A valine on one helix of the target offers a small, branched, water-shy surface, with an alanine beside it and a lysine one turn away. Together with residues from nearby strands and loops, it forms the site studied here, on an FeS cluster biogenesis domain-containing protein from Lactobacillaceae. The binder is a nanobody of 122 residues. All structures are computed, and every effect on binding is judged from those models rather than measured.

Target sequence: MKLSMSSDAKTKIAAVMGPNQRLLLSFDDGVGPFSNVGYCSLDTSFDLIIVDKDALTPDYDAMIDSDLGPVAVKGYSKTYMSEHMQLTENTTFHTLQLTGDSEQLDPNVQIRVMSGSTAE

Starting nanobody: QVQLQESGGGLVQPGGSLRLSCSASGSFSSIHAAGWYRQALGKQRELVANINSRGTTRYIDSVKGRFTISRDNAKNMVYLQMNSLKPEDTAVYFCNAFITPPDDPYRVNEYWGQGTQVTVSS

Here is the predicted structure of the unmutated complex.
């Protein structure tokens, strides 16, 4: 299972991700420490979450390959994924889009930073 | 609503200097990361430099050593000091920032300024 990324998507992620951080591709079903309970999130299926490399993420117990290295996922969420997925930037709305082998999985993937964020 | 506004563009001779400023205004809690992009006539928009909240900077090779990105978190300002300017640096320069909304400390939203023209006349 592989997540490929356009150069625009990689640039966007690199702009917000630090050197000691790693990626989660999170299916938002209300389970886990990064569930979007209380957020004004749309009915999107996936978030891209940036955490410190040493963060404890036991619900993200599986891994997929990507153009930016390993990405942790909830193992059961693989049923909502394709063998080949692509993350691209919508040129009209400048949003990240996740597409699978034959369908769009999420038209608007949100980025969340859950660690020593610069929000200080 | 968050707005980014660039200033400091203009016409300059080769070898000259300009300082671009980007002011973030509106309702937000913080700037997570920021950067400068440029778009020359007939070309795609390209990254020039970016800076994260910890002050870590990145530059494209063609500007390294000549351009310096910096930020002032207290003033919500991002700067690009451009020295030793070349005709190849002629472009519209855009401010870009990833900003955390006031009601969600973990979400980052991307914003763009309208751009400022930099012209280096040979």
């Amino acid at each position: 299972m592989k997540l490929s990324m356009s150069s625009d998507a990689k640039t966007k992620i690199a702009a917000v991700m630090g050197p000691n951080q790693r990626l989660l591709l999170s299916f938002d079903d209300g389970v886990g420490p990064f569930s979007n309970v209380g957020y004004c999130s749309l009915d999107t299926s996936f978030d891209l979450i940036i955490v410190d490399k040493d963060a404890l993420t036991p619900d993200y117990d599986a891994m997929i390959d990507s153009d930016l290295g390993p990405v942790a996922v909830k193992g059961y969420s693989k049923t909502y994924m394709s063998e080949h997925m692509q993350l691209t930037e919508n040129t009209t709305f400048h949003t990240l889009q996740l597409t699978g082998d034959s369908e769009q999985l999420d038209p608007n993937v949100q980025i969340r930073v859950m660690s020593g964020s610069t929000a200080e | 609503q968050v707005q980014l506004q660039e200033s400091g563009g203009g016409l300059v001779q080769p070898g000259g200097s300009l300082r671009l400023s980007c002011s973030a205004s509106g309702s937000f809690s913080s700037i997570h990361a920021a950067g400068w992009y440029r778009q020359a006539l007939g070309k795609q928009r390209e990254l020039v430099a970016n800076i994260n909240s910890r002050g870590t900077t990145r530059y494209i090779d063609s500007v390294k050593g000549r351009f310096t990105i910096s930020r002032d978190n207290a003033k919500n300002m991002v700067y690009l000091q451009m020295n030793s300017l070349k005709p190849e640096d002629t472009a519209v320069y855009f401010c870009n920032a990833f900003i955390t909304p006031p009601d969600d400390p973990y979400r980052v939203n991307e914003y763009w300024g309208q751009g400022t023209q930099v012209t280096v006349s040979s």

Numbering runs sequentially along each chain, without an antibody scheme. At the start, the binder's His32 and Ala33 in CDR1 and Phe98 in CDR3 gather around that valine, target Val16. Binder Tyr106 and Val108 make backbone hydrogen bonds to target Val113 and Ile111, and binder Glu110 forms a salt bridge with target Lys12. Each step edits the baseline, the best design so far, and is compared with it.

The first step is Ala33Glu/Val108Thr, and its predicted interface is far worse than the baseline's. Binder Ala33 lies against target Val16, while Val108 in CDR3 rests on target Ile111 and Val113. The variant has no reliable pose, so its contacts are unknown. Both edits bring polar groups to nonpolar surfaces, which plausibly costs packing, but their effects cannot be separated.

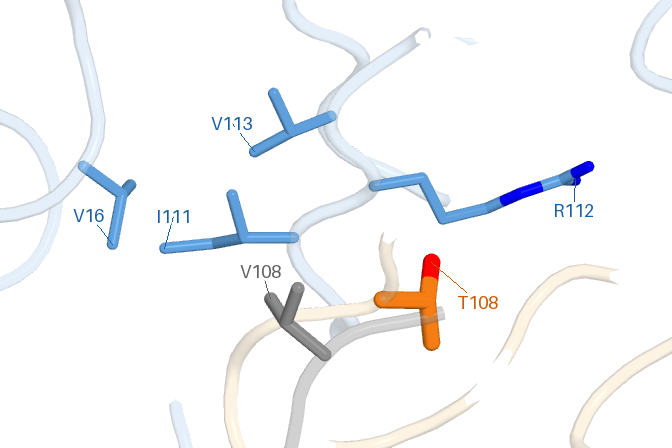
Val108Thr near target Val16, Ile111, Arg112 and Val113, with the old side chain gray, the new one orange and target residues blue. Only one of the repeated predictions is pictured each time, with dashes for its possible hydrogen bonds; the text follows the consensus of the predictions, so the two can differ.

After Asn50Tyr, the predicted affinity is lower. This CDR2 asparagine only grazes target Ala15, and the tyrosine variant cannot be placed with confidence. A large ring may not fit here, though there is no dependable structure to confirm it.

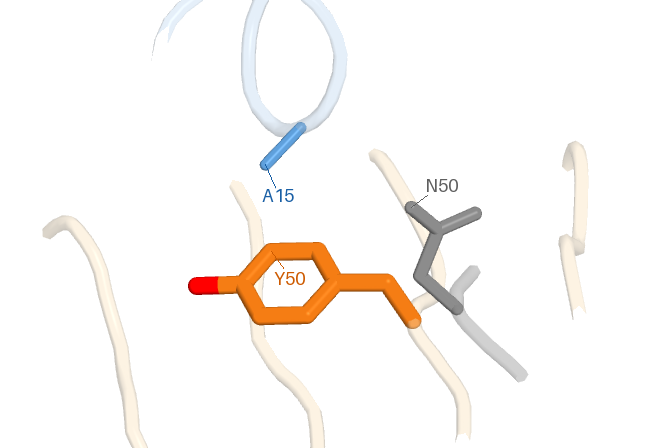
Asn50Tyr beside target Ala15.

Next comes Phe98Gln/Asn109Asp, which compares very poorly with the baseline in predicted binding. Both positions are in CDR3: Phe98 covers target Lys12, Ala15 and Val16, whereas Asn109 has no lasting contact. Again the pose is uncertain. Trading a broad hydrophobic ring for a polar amide is the likelier cause, although this pair alone cannot establish that.

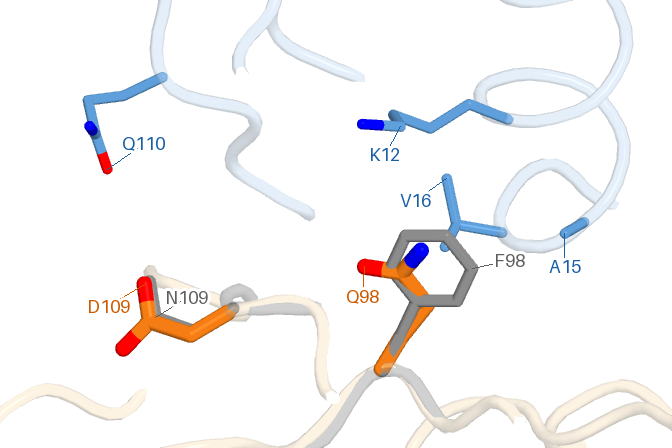
Phe98Gln/Asn109Asp laid onto the earlier design's pose, with target Lys12, Ala15, Val16 and Gln110.

When His32Phe/Ser53Asn is introduced, modelled binding improves. His32 lies on target Val16 and Val113 and hydrogen-bonds to the Val16 backbone. Phenylalanine gives up that bond but keeps both packing contacts, and its less polar ring may suit two valines better. Position 53 in CDR2 makes no persistent contact with either side chain. The gain belongs to the pair, and both edits enter the baseline.

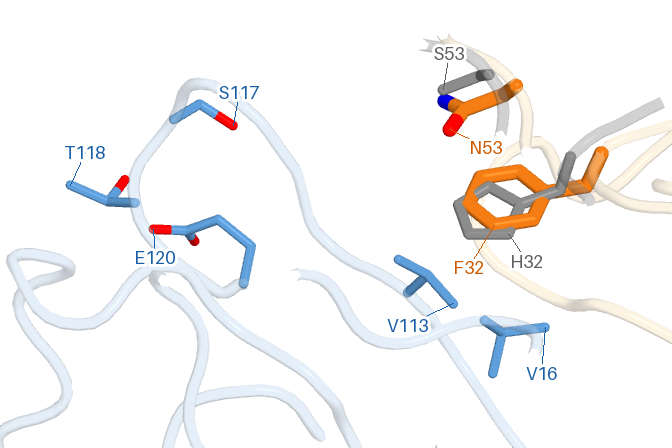
His32Phe/Ser53Asn with target Val16, Val113, Ser117, Thr118 and Glu120.

Arg107Trp is predicted to weaken affinity. The CDR3 arginine only brushes target Gln110, Ile111 and Arg112. In a shifted pose, tryptophan reaches target Phe34, Ile49, Val51, Arg112, Val113 and Met114, and binder Arg45 meets target His94. However, binder Tyr106 and Val108 lose their backbone hydrogen bonds, and Val108 leaves target Ile111. The new hydrophobic contacts apparently do not repay the loss of this backbone pairing, so arginine stays.

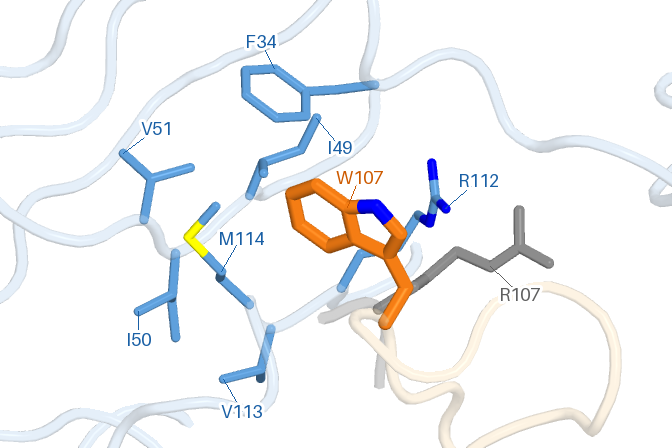
Arg107Trp, with the old binder laid onto the new pose, among target Phe34, Ile49, Ile50, Val51, Arg112, Val113 and Met114.

With Asn109Asp alone, the computed interface is better than the baseline's. Neither side chain holds a contact with the target, so the contacts do not explain the gain. The edit is carried forward. It also strengthens the suspicion that Phe98Gln caused the earlier loss, although the baseline has changed since then.

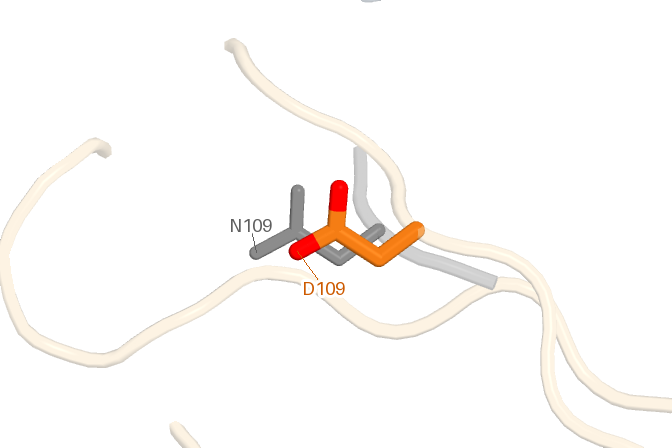
Asn109Asp, with no target residue close enough to be drawn.

After Phe32Asn/Asp109Asn, the expected affinity is much lower. The small, polar asparagine at 32 only skims target Val16 and Val113, where phenylalanine packs against both. Position 109 remains out of contact, but its edit undoes the preceding gain, so the loss cannot be assigned to position 32 alone.

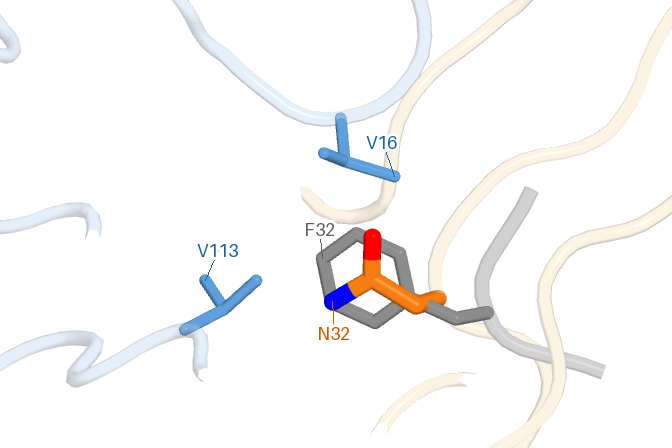
Phe32Asn beside target Val16 and Val113.

Asn50Gly/Glu110Ile, set against the baseline, is far worse in the prediction. Glycine gives up the faint touch on target Ala15. Isoleucine at CDR3 position 110 still lies against target Lys12 but cannot form the salt bridge, and binder Trp112 loses a hydrogen bond to target His94. Removing the glutamate also removes a like charge near target Glu89, yet any relief is evidently insufficient. The salt bridge probably matters, though the glycine may contribute to the loss.

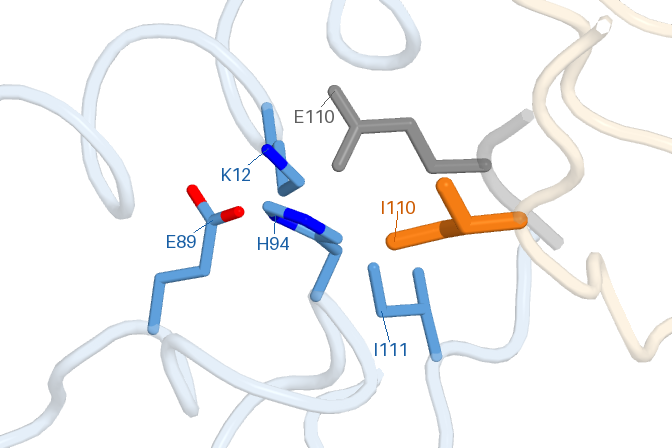
Glu110Ile with target Lys12, Glu89, His94 and Ile111.

When Asp104Pro/Tyr106Lys is introduced into CDR3, predicted binding is greatly weakened. Proline loses the aspartate's salt bridge to target Arg112. Lysine keeps the tyrosine's backbone bond to target Val113 and its contact with Met114, but adds positive charge near that arginine. The pose shifts: binder Arg45 gains a hydrogen bond and packing with target His94, while binder Val108 loses its backbone bond and Arg107 leaves target Gln110. A poorer charge match or a loop reshaped by proline could be responsible.

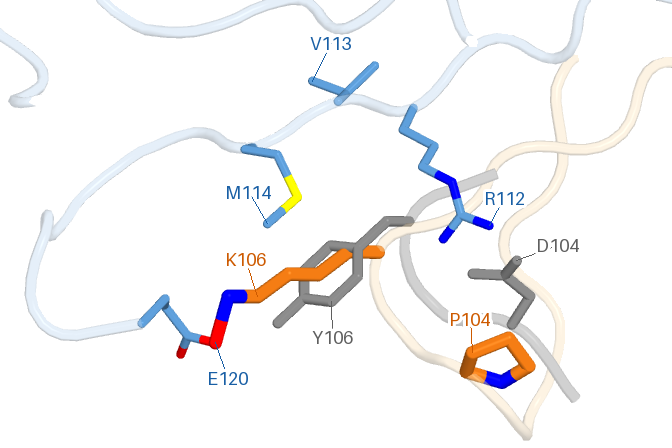
Asp104Pro/Tyr106Lys with target Arg112, Val113, Met114 and Glu120.

Phe32Gln sharply reduces the modelled affinity. Glutamine makes no stable contact where the ring sits on target Val16 and Val113. Other contacts go too: binder Tyr37 with target Thr11, binder Arg107 with target Gln110, and binder Trp112's hydrogen bond to target His94. This single edit isolates position 32 and suggests that its ring helps seat the wider interface.

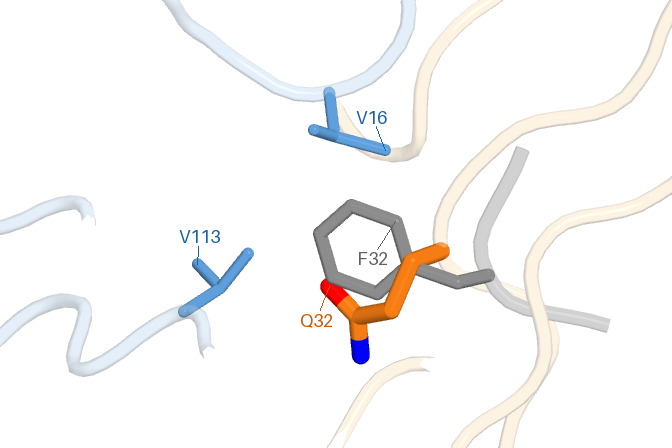
Phe32Gln beside target Val16 and Val113.

For Phe32His/Asn53Ser, the predicted interface is worse than the baseline's. Histidine packs on both target valines and regains its bond to the Val16 backbone, serine stays out of contact, and binder Arg107 slips off target Gln110. This reversal agrees with the earlier gain from the opposite pair, and shows that an extra hydrogen bond need not improve a design.

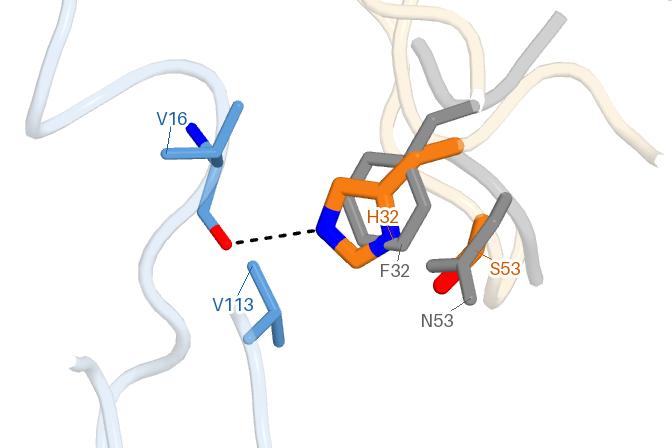
Phe32His/Asn53Ser with target Val16 and Val113.

After Ala34Gly, the predicted affinity is about the same. Neither residue at this CDR1 position keeps contact with the target, so removing the methyl group seems to matter little. The baseline retains alanine.

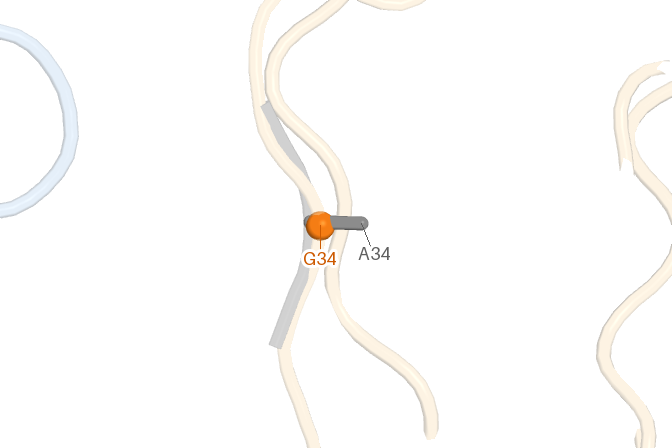
Ala34Gly, with no target residue near enough to be shown.

Ser29Arg/Ala33Leu, both in CDR1, comes out ahead of the baseline in computed binding. In this baseline Ala33 only lightly touches target Ala15 and Val16, whereas leucine packs against Ala15. Position 29 has no lasting contact before or after. The pose shifts, costing binder Tyr37 its contact with target Thr11 and binder Trp112 its hydrogen bond to target His94. Better hydrophobic filling by leucine is a reasonable explanation, but it is not isolated, and both edits are carried forward.

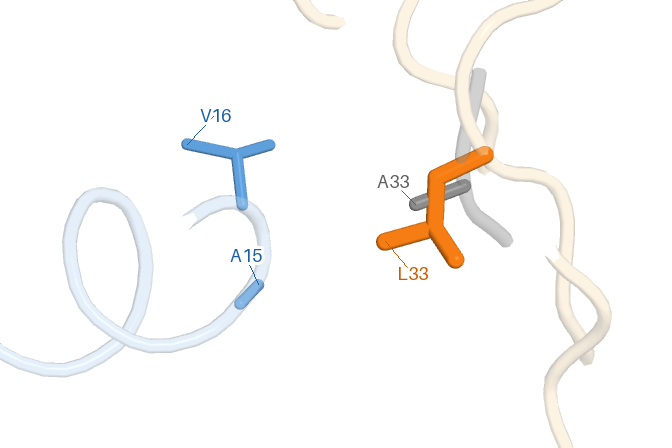
Ala33Leu with target Ala15 and Val16.

When Arg29Ser/Phe32His is introduced, modelled binding is much weaker. Position 29 is still out of contact. In a shifted pose, histidine keeps target Val113 but no longer packs on Val16, and binder Arg54 picks up target Gly116. Losing Val16 fits the other results at position 32, although the removed arginine may also play a part.

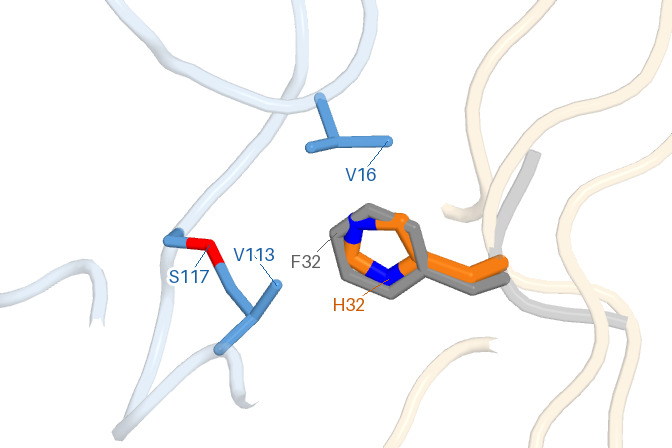
Phe32His with target Val16, Val113 and Ser117.

Arg107Glu is expected to lower affinity. Arginine now packs against target Gln110, and glutamate keeps that contact while adding a hydrogen bond to it. The contacts therefore do not account for the decline. Arginine fares better than both replacements tried here, and it remains.

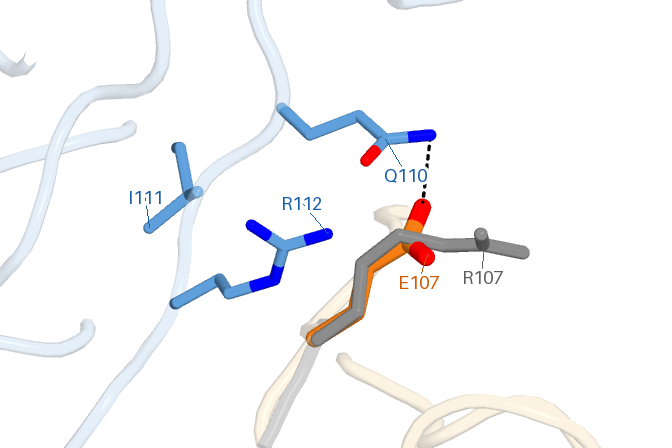
Arg107Glu with target Gln110, Ile111 and Arg112.

With Phe98Trp/Tyr106Thr, the predicted interface falls short of the baseline's. Tryptophan keeps target Lys12 and Val16 but exchanges Ala15 for Ile111, and binder Glu110 stops packing on Lys12. Threonine preserves the backbone bond to target Val113 and the Met114 contact, and gains a hydrogen bond to Arg112, but lacks tyrosine's packing on Arg112 and Val113. One ring may be too bulky and the other missed; the pair does not tell us which.

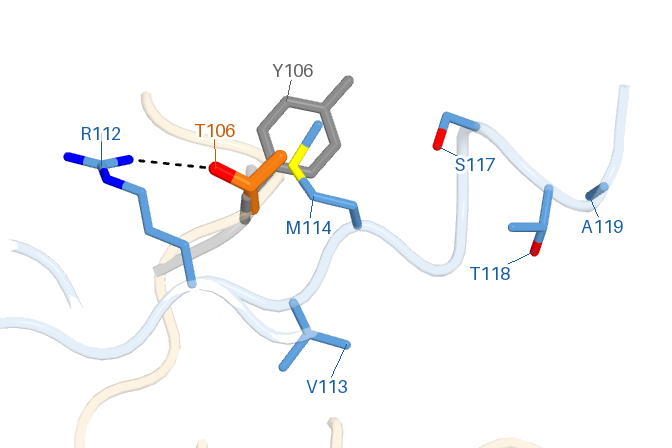
Tyr106Thr with target Arg112, Val113, Met114, Ser117, Thr118 and Ala119.

The best design overall carries Ser29Arg/His32Phe/Ala33Leu/Ser53Asn/Asn109Asp. It is predicted to bind far better than the starting nanobody, with moderate confidence in the modelled interface.

Final nanobody: QVQLQESGGGLVQPGGSLRLSCSASGSFRSIFLAGWYRQALGKQRELVANINNRGTTRYIDSVKGRFTISRDNAKNMVYLQMNSLKPEDTAVYFCNAFITPPDDPYRVDEYWGQGTQVTVSS

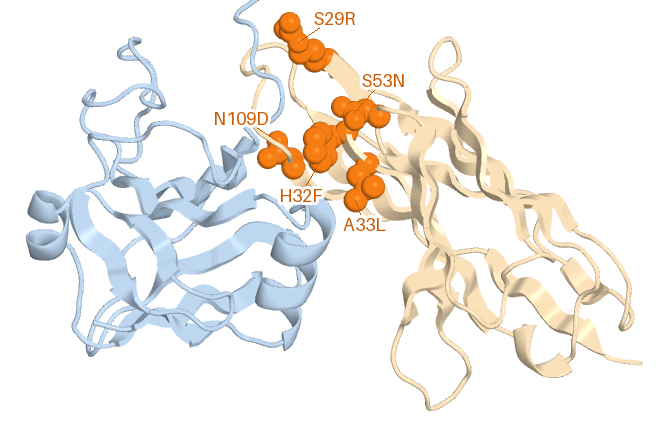
The whole final complex, with the target pale blue, the binder pale orange and side chains that differ from the start as orange spheres.

For this target, the predictions favor hydrophobic cover over the helix. Binder position 32 does best with phenylalanine, bridging target Val16 and Val113. Phe98 covers target Lys12, Ala15 and Val16, and Leu33 adds packing on Ala15, though the evidence at these two positions comes only from paired edits. Along the target's strand, the models favor keeping the backbone bonds from binder Tyr106 to target Val113 and from binder Val108 to target Ile111, with an aromatic and a small nonpolar side chain respectively.

Around this core, the favored design pairs binder Asp104 with target Arg112 and binder Glu110 with target Lys12, and rests binder Arg107 on target Gln110 and framework Trp112 on target His94. Aspartate is preferred to asparagine at binder position 109 for reasons the contacts do not reveal, while Arg29 and Asn53 may simply be passengers. The predictions argue against polar replacements in the hydrophobic patch, removing either salt bridge, tyrosine at binder position 50, and glutamate or tryptophan at 107. New contacts are a poor bargain in these models when they displace the backbone pairing or the packing on the target's valines.